Q: The target is the MSHA biogenesis protein MshK from Comamonadaceae: MALAFGSTLVTQGASAQVTEPQRIPPISAKAQRGVLRVLAPPEVLMDGQPARLAPGARIRDRNNLMVVSGALLGQELVVRYTRDPLGLVHEVWILRASEAAAGMPPQPAPTPY

The starting binder is an antibody Fv: VH: QVQLLESGAVLARPGTSVKISCKASGFTSTYGDDHWVKQRPGQGLEWIGGNYPYLGKTMYDPKFQGRVTITADTSTSTVFMELSSLRSEDTAVYYCARSQGLRHAYWGQGTLVTVSS VL: DIQMTQSPSSLSASVGDRVTITCKASQDIDESLSWYQQKPEKAPKSLIYYAALLADGVPSRFSGSGSGTDYTLTISSLQPEDFATYYCLQSSSSPWTFGGGTKVEIK

Predicted complex (target, then binder):
Amino acid sequence: MALAFGSTLVTQGASAQVTEPQRIPPISAKAQRGVLRVLAPPEVLMDGQPARLAPGARIRDRNNLMVVSGALLGQELVVRYTRDPLGLVHEVWILRASEAAAGMPPQPAPTPY
Amino acid sequence: QVQLLESGAVLARPGTSVKISCKASGFTSTYGDDHWVKQRPGQGLEWIGGNYPYLGKTMYDPKFQGRVTITADTSTSTVFMELSSLRSEDTAVYYCARSQGLRHAYWGQGTLVTVSS
Amino acid sequence: DIQMTQSPSSLSASVGDRVTITCKASQDIDESLSWYQQKPEKAPKSLIYYAALLADGVPSRFSGSGSGTDYTLTISSLQPEDFATYYCLQSSSSPWTFGGGTKVEIK
Repeated sequence: MALAFGSTLVTQGASAQVTEPQRIPPISAKAQRGVLRVLAPPEVLMDGQPARLAPGARIRDRNNLMVVSGALLGQELVVRYTRDPLGLVHEVWILRASEAAAGMPPQPAPTPY
Repeated sequence: QVQLLESGAVLARPGTSVKISCKASGFTSTYGDDHWVKQRPGQGLEWIGGNYPYLGKTMYDPKFQGRVTITADTSTSTVFMELSSLRSEDTAVYYCARSQGLRHAYWGQGTLVTVSS
Repeated sequence: DIQMTQSPSSLSASVGDRVTITCKASQDIDESLSWYQQKPEKAPKSLIYYAALLADGVPSRFSGSGSGTDYTLTISSLQPEDFATYYCLQSSSSPWTFGGGTKVEIK
């Protein structure tokens, strides 16, 4: 809650901090939040709704290492992801609980209208 | 509103079987896993098994393997658990639960099974 | 099988107290841990999923944390409606296993 003093705030304080390595490369700033379940690749559920992985979709685990979708069958995973222009799931990052609990990172400054 | 409604309490004799139903209603998606959980009086929760339609599997805790059967009827949105060769330690409340995504599990009201000679 | 050791088994607390409950897994469970609240003669109710995310309608005084084998549920300021038994559940590997429960009682 960032009221009148606002600034002491959402800075990286020591409170609720967890120690974990930063991702290299970082999660794309455009990536959305979701819950992924791999059914039969390329068929998946995103937030309980049917979706498909793009050809060549990249899935990174909690350590930012590539994983194949077949290794994830049946798991329900909290992710950040992107879609390609056809609406297919293109990039996926399986989140650590700490990343998921922190919410979405600050978005780039909105473009002036 | 989403609801899991279980069948009524059962009074059973040792050596017989019981079949409990769990009818799902109000869910907007057909995608979900169903589970059965046992709780003896004054005791904790114990997972019995689950039906995983997306994997085409039904899985059981080995402690119940051979005595429990979980089945589903998708046309009525009902999941069943049958427990055979009943004995006194099977006296418990049996809950069904459905998870649809990670975000929230829905629970039935529980079915008391009492096994007495 | 993954064994879940939940502690304490019971505790007494006053309204307004900060309460901490822990679960330790016998092996890494990849944050596939949930927390449930159960009141007498009621079905369990979801509190936390994926170790740290609040289930729908759960007040923000509840929080979860942890990774690997060690997980914690915290109630920042205990309310009268929070006197209940709390369970963790690992869903990383079949068979799924609950912790033994923590009964939170009024002091």

Where do they meet?

A: The heavy chain covers target strand residues Val35, Arg37, Leu39 and Leu45, along with Glu76 in a loop. The light chain meets target Arg62, Val78 and a helical patch of Ala97, Ala100 and Ala101. Every structure here, and every gain, loss or tie, is computed rather than measured. Numbering runs sequentially along each chain, with antibody residues marked heavy or light.

Q: The first trial is heavy G101N, in CDR-H3, where the glycine backbone hydrogen-bonds to target Glu76. What happens?

A: The modelled interaction stays about the same, so the starting design remains the baseline, the best so far. The pose shifts, and the asparagine rests against target Val35 without the backbone bond. The new packing may simply offset that loss.

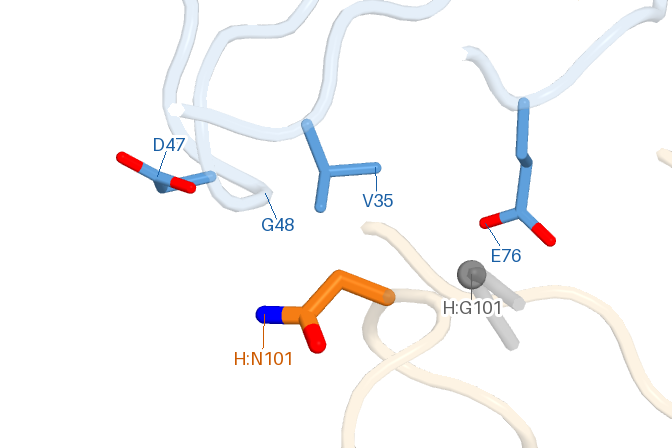
Heavy G101N is shown with the old residue in gray, the new one in orange, and target Val35, Asp47, Gly48 and Glu76 in blue. These views use one predicted model apiece and draw its polar contacts as dashes; some don't hold up in repeat predictions, and the text doesn't count them.

Q: What about heavy D33W + light L53E? The CDR-H1 aspartate forms a salt bridge with target Arg37, and the CDR-L2 leucine lies against target Val78, Ala100 and Ala101.

A: The modelled interaction gets far weaker, and the antibody cannot be placed reliably. One mutation removes a charge pair and the other puts a charge on a nonpolar patch, so either could be responsible.

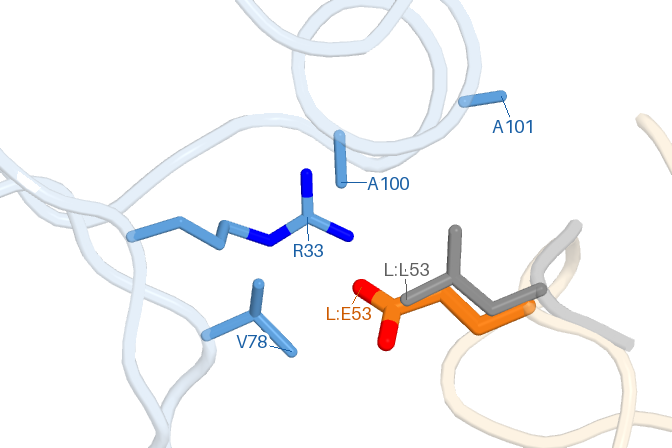
Light L53E is overlaid on the baseline pose beside target Arg33, Val78, Ala100 and Ala101.

Q: Next is heavy Y54K + light E31D. The CDR-H2 tyrosine contacts target Arg37, Leu39 and Leu45, while the CDR-L1 glutamate pairs with target Arg62 and touches Ala97.

A: Together they strengthen the modelled interaction, and both enter the baseline. In a shifted pose, light Asp31 keeps those contacts and adds a hydrogen bond to the backbone of target Ala97. Heavy Lys54 only grazes target Leu39, and light Leu53 leaves target Val78. The shorter acid may fit better beside the helix, but neither mutation can be credited alone.

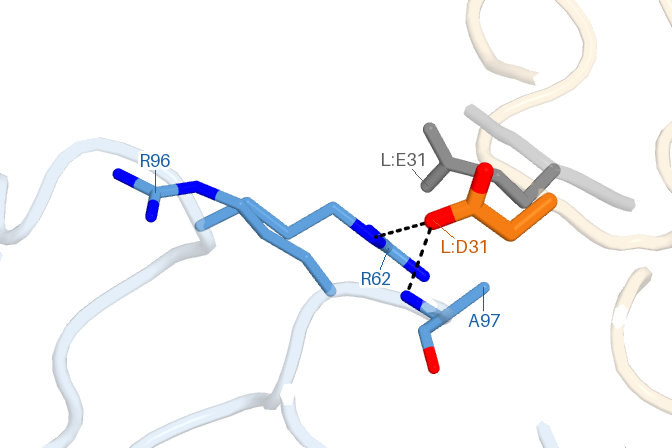
Light E31D appears with target Arg62, Arg96 and Ala97.

Q: Heavy Ser29, in CDR-H1, sits against target Tyr113 and hydrogen-bonds to its backbone. How does heavy S29K fare?

A: It weakens the modelled interaction and is dropped. The lysine still touches target Tyr113 but lacks the hydrogen bond, and heavy Tyr31 loses contact with target Leu45. A long, flexible side chain probably cannot stand in for a small hydroxyl so close to the target backbone.

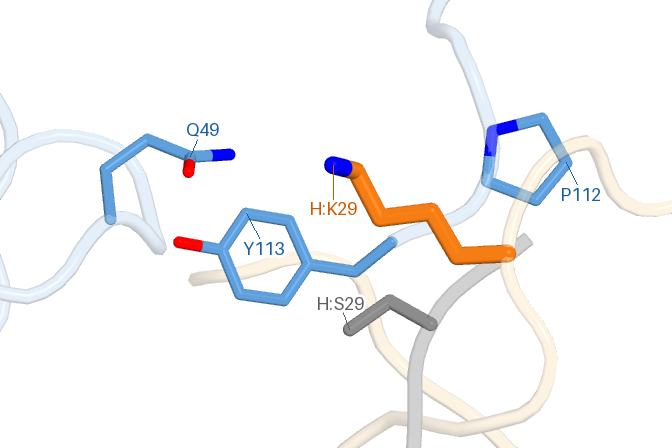
Heavy S29K is drawn with target Gln49, Pro112 and Tyr113.

Q: In CDR-L2, light Ala52 touches target Ala97, and light Asp56 touches target Ala109. What does light A52I + D56T do?

A: The modelled interaction becomes much weaker, so neither is kept. There is no dependable pose to inspect. A branched isoleucine might crowd the target helix, though the threonine could also contribute.

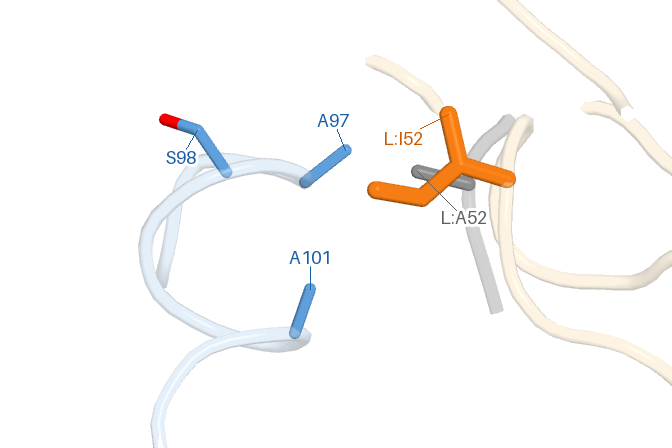
Light A52I is shown near target Ala97, Ser98 and Ala101.

Q: And heavy D33Q? That aspartate bridges to target Arg37, but also lies near the like charge of target Glu76.

A: A far weaker modelled interaction results, with no trustworthy placement. Glutamine can hydrogen-bond but carries no charge, so the salt bridge seems to matter more than any repulsion from target Glu76. This fits the earlier trial containing tryptophan here, and the aspartate stays.

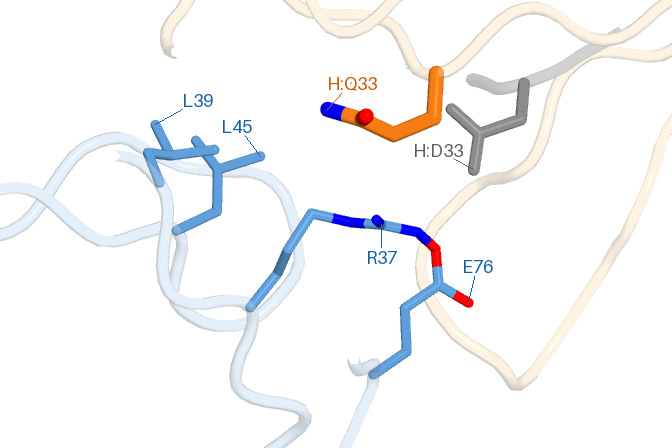
Heavy D33Q appears among target Arg37, Leu39, Leu45 and Glu76.

Q: How about heavy Y106D + light L53G? The CDR-H3 tyrosine brushes target Pro110, and the leucine covers target Ala100 and Ala101.

A: This pair makes the modelled interaction much weaker and is discarded. The pose is uncertain. Glycine would strip away the nonpolar cover on the helix, but the new aspartate could also disturb CDR-H3, and their effects cannot be separated.

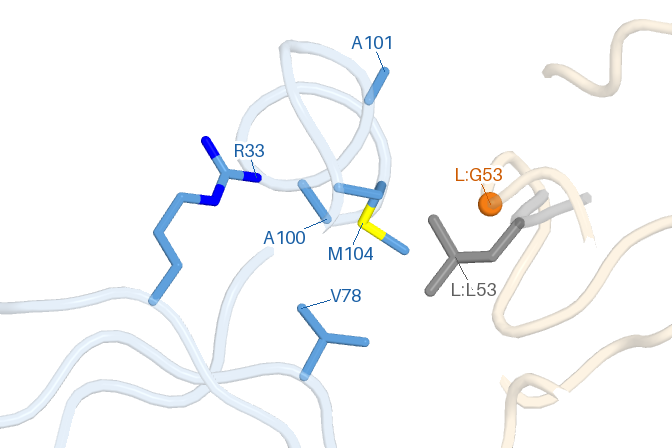
Light L53G is drawn with target Arg33, Val78, Ala100, Ala101 and Met104.

Q: Heavy Y106M + light D56T changes that same tyrosine near target Pro110, plus the aspartate against target Ala109. What follows?

A: The modelled interaction gets weaker, leaving the baseline in place. Neither new residue holds a consistent target contact. The pose moves, parting light Tyr50 from target Ala100 and light Ala52 from target Ala97. One or both original residues may help seat CDR-L2 on the helix.

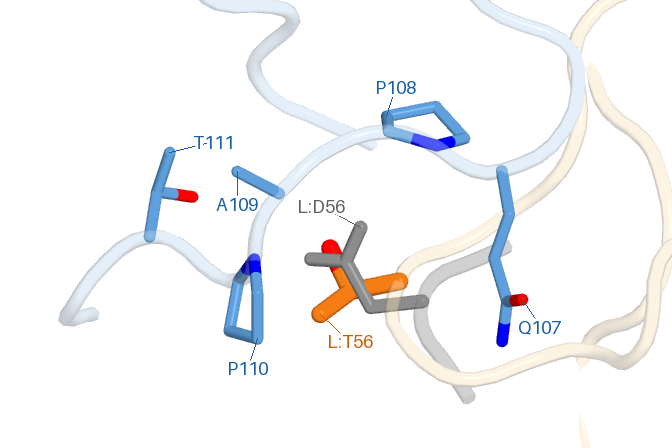
Light D56T is shown alongside target Gln107, Pro108, Ala109, Pro110 and Thr111.

Q: Heavy Leu102, in CDR-H3, nestles against target Val35 and Glu76. What comes of heavy L102H?

A: The modelled interaction weakens, so leucine stays. Histidine only skims target Glu76 and Val78, and light Ala52 loses target Ala97. Heavy Gln100 gains contact with target Tyr113, as does light Asp30 with target Arg62, without making up the difference. A flat, polar ring probably suits the valine surface less well than leucine does.

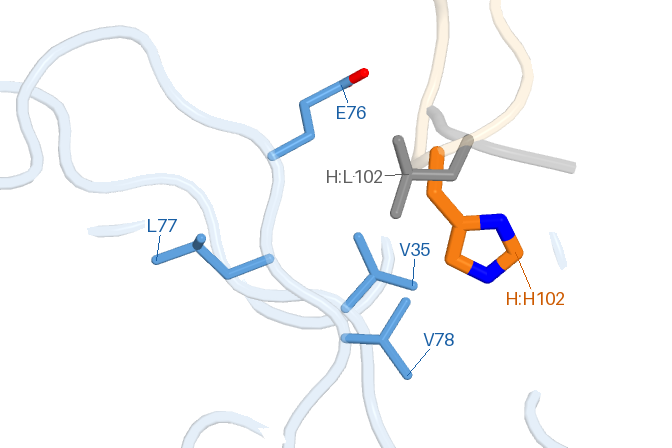
Heavy L102H appears with target Val35, Glu76, Leu77 and Val78.

Q: Light S32Y replaces a CDR-L1 serine that has no consistent contact with the target. What is the result?

A: The modelled interaction gets far stronger, and the mutation joins the baseline. The tyrosine hydrogen-bonds to the backbone of target Glu76, apparently spanning a gap too wide for serine. The gain comes despite lost packing between heavy Leu102 and target Val35, light Tyr50 and target Ala100, and light Ala52 and target Ala97.

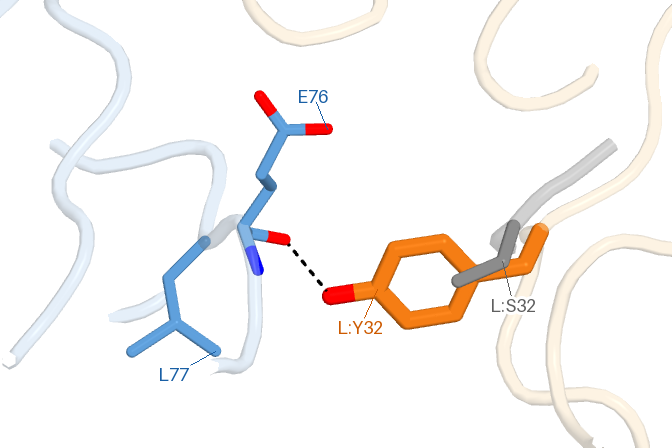
Light S32Y is drawn beside target Glu76 and Leu77.

Q: What about heavy G101L, at the glycine whose backbone bonds to target Glu76?

A: It gives a stronger modelled interaction and is carried forward. Leucine keeps the backbone bond while packing against target Val35 and Asp47. Heavy Leu102 regains target Val35, and heavy Thr28 meets target Tyr113 and bonds to its backbone, although light Asp31 loses its salt bridge to target Arg62. Adding nonpolar contact while keeping the bond may be what sets leucine apart from asparagine, though their baselines differ.

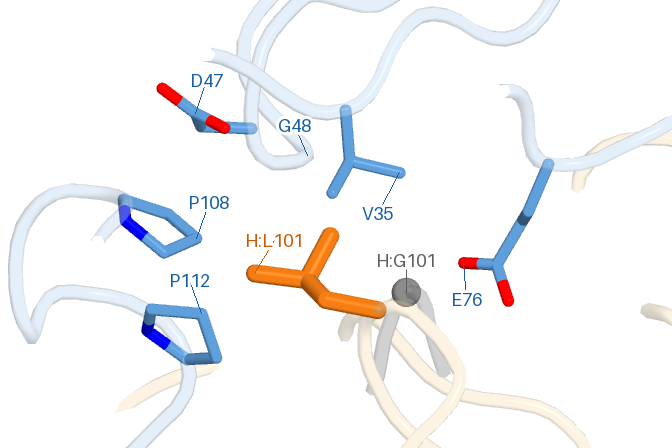
Heavy G101L is shown with target Val35, Asp47, Gly48, Glu76, Pro108 and Pro112.

Q: Next is heavy S29Q + light D31T. The serine now only grazes target Thr111, Pro112 and Tyr113, while the aspartate touches target Ala97 and bonds to its backbone.

A: The modelled interaction comes out weaker, and both are set aside. Heavy Gln29 hydrogen-bonds to target Gln49, while light Thr31 touches target Ala97 without the bond. Heavy Leu102 also loses target Val35, and light Asp30 loses its packing on target Arg62. The missing bond is a plausible cause, but so is the longer side chain at heavy position 29.

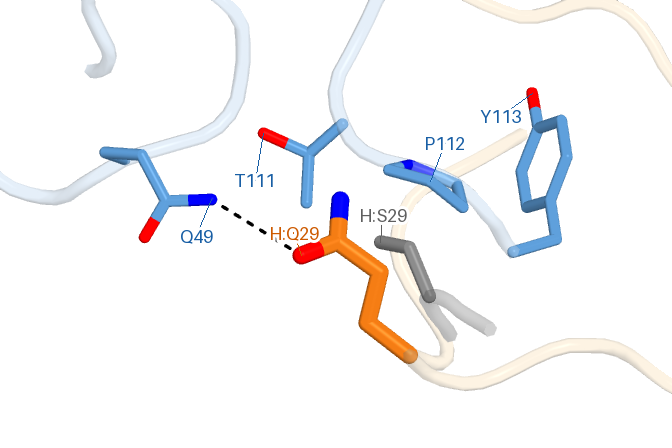
Heavy S29Q appears with target Gln49, Thr111, Pro112 and Tyr113.

Q: Heavy Gln100, in CDR-H3, makes glancing contact with target Glu76. How does heavy Q100I do?

A: The modelled interaction is essentially unchanged, and the baseline stands. Isoleucine finds no lasting partner on the target, and heavy Thr28 loses its hold on target Tyr113. Neither that hold nor the glutamine seems essential.

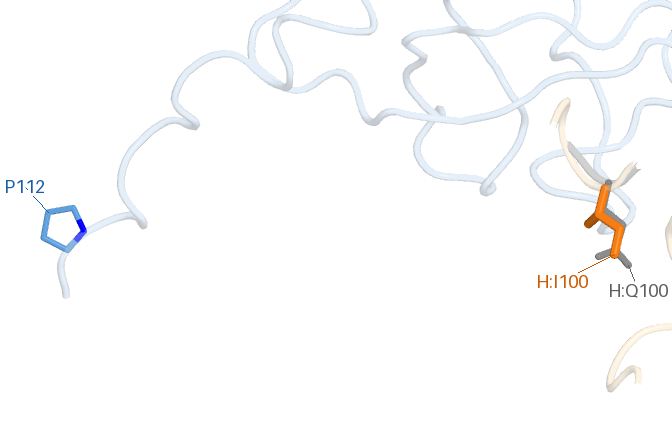
Heavy Q100I is drawn with target Pro112.

Q: And heavy F27L + S29T, in CDR-H1? Both original residues lightly touch target Pro112 and Tyr113, and the serine also brushes target Thr111.

A: The modelled interaction holds about level, so the pair is not adopted. Both new side chains settle against target Tyr113, while heavy Thr28 gives up its packing and hydrogen bond there. This looks like an even trade.

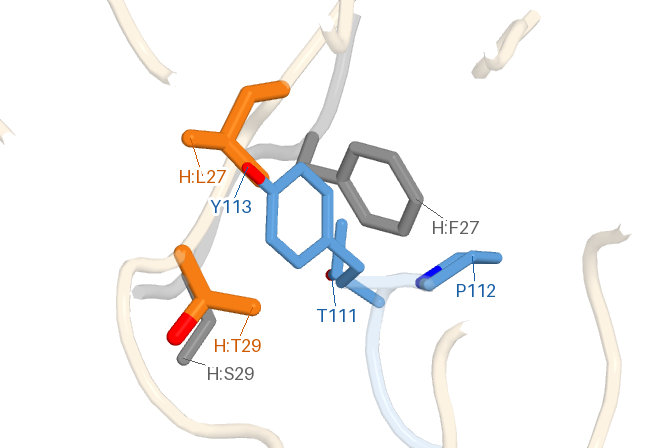
Heavy F27L + S29T is shown beside target Thr111, Pro112 and Tyr113.

Q: What does heavy F27V do alone, at that phenylalanine skimming target Pro112 and Tyr113?

A: It leaves the modelled interaction much as it is, and the baseline is retained. Valine makes no stable target contact, and heavy Thr28 again loses target Tyr113. The aromatic ring appears to contribute little at this edge.

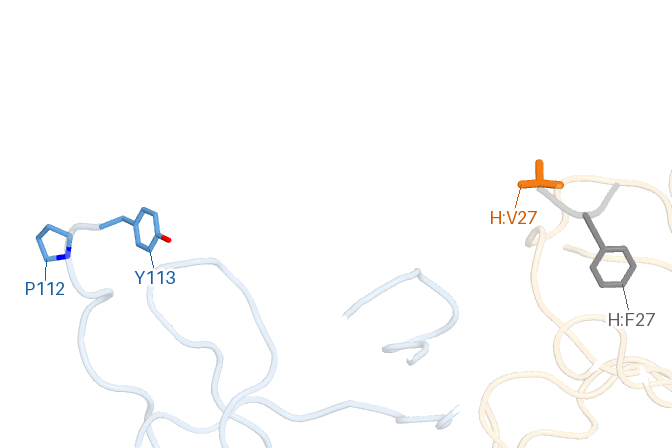
Heavy F27V appears with target Pro112 and Tyr113.

Q: Which design comes out best overall?

A: The one carrying heavy Y54K + G101L and light E31D + S32Y. Its modelled interaction is far stronger than the starting design's, and its interface is predicted with confidence.

Its sequence is: VH: QVQLLESGAVLARPGTSVKISCKASGFTSTYGDDHWVKQRPGQGLEWIGGNYPKLGKTMYDPKFQGRVTITADTSTSTVFMELSSLRSEDTAVYYCARSQLLRHAYWGQGTLVTVSS VL: DIQMTQSPSSLSASVGDRVTITCKASQDIDDYLSWYQQKPEKAPKSLIYYAALLADGVPSRFSGSGSGTDYTLTISSLQPEDFATYYCLQSSSSPWTFGGGTKVEIK

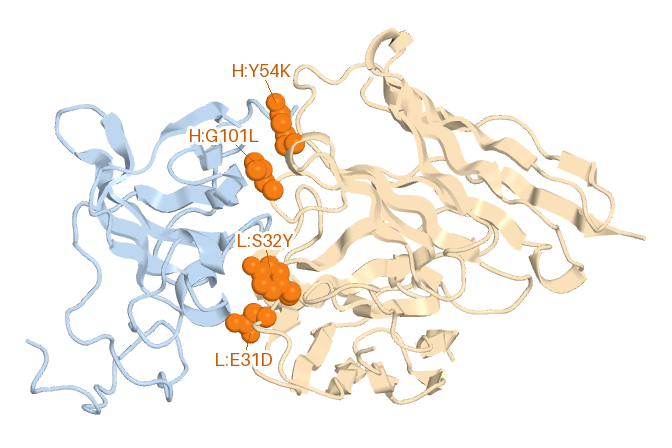
The whole final complex is shown with the target in pale blue, the binder in pale orange, and side chains that differ from the start as orange spheres.

Q: So what does this target want from a binder?

A: The predictions favor an acid at heavy position 33 facing target Arg37, and leucines at heavy positions 101 and 102 that cover target Val35 while their backbones bond to target Glu76. They also favor a tyrosine at light position 32, long enough to reach that glutamate's backbone. Nearby, heavy Tyr31 hydrogen-bonds to target Arg37 and Glu76, and light Tyr50 links target Arg62, Val78 and the helix, though neither tyrosine is varied.

Along the helix, the favored design has a short hydrogen-bonding residue at light position 31, a small one at light 52 and a nonpolar one at light 53. That evidence is less certain because it comes from paired mutations.

The predictions argue against removing the charge of heavy Asp33, putting a polar ring at heavy 102, or placing a long side chain at heavy 29. Heavy positions 27 and 100 tolerate the nonpolar replacements tried, but rearranging contacts around target Tyr113 brings no predicted gain.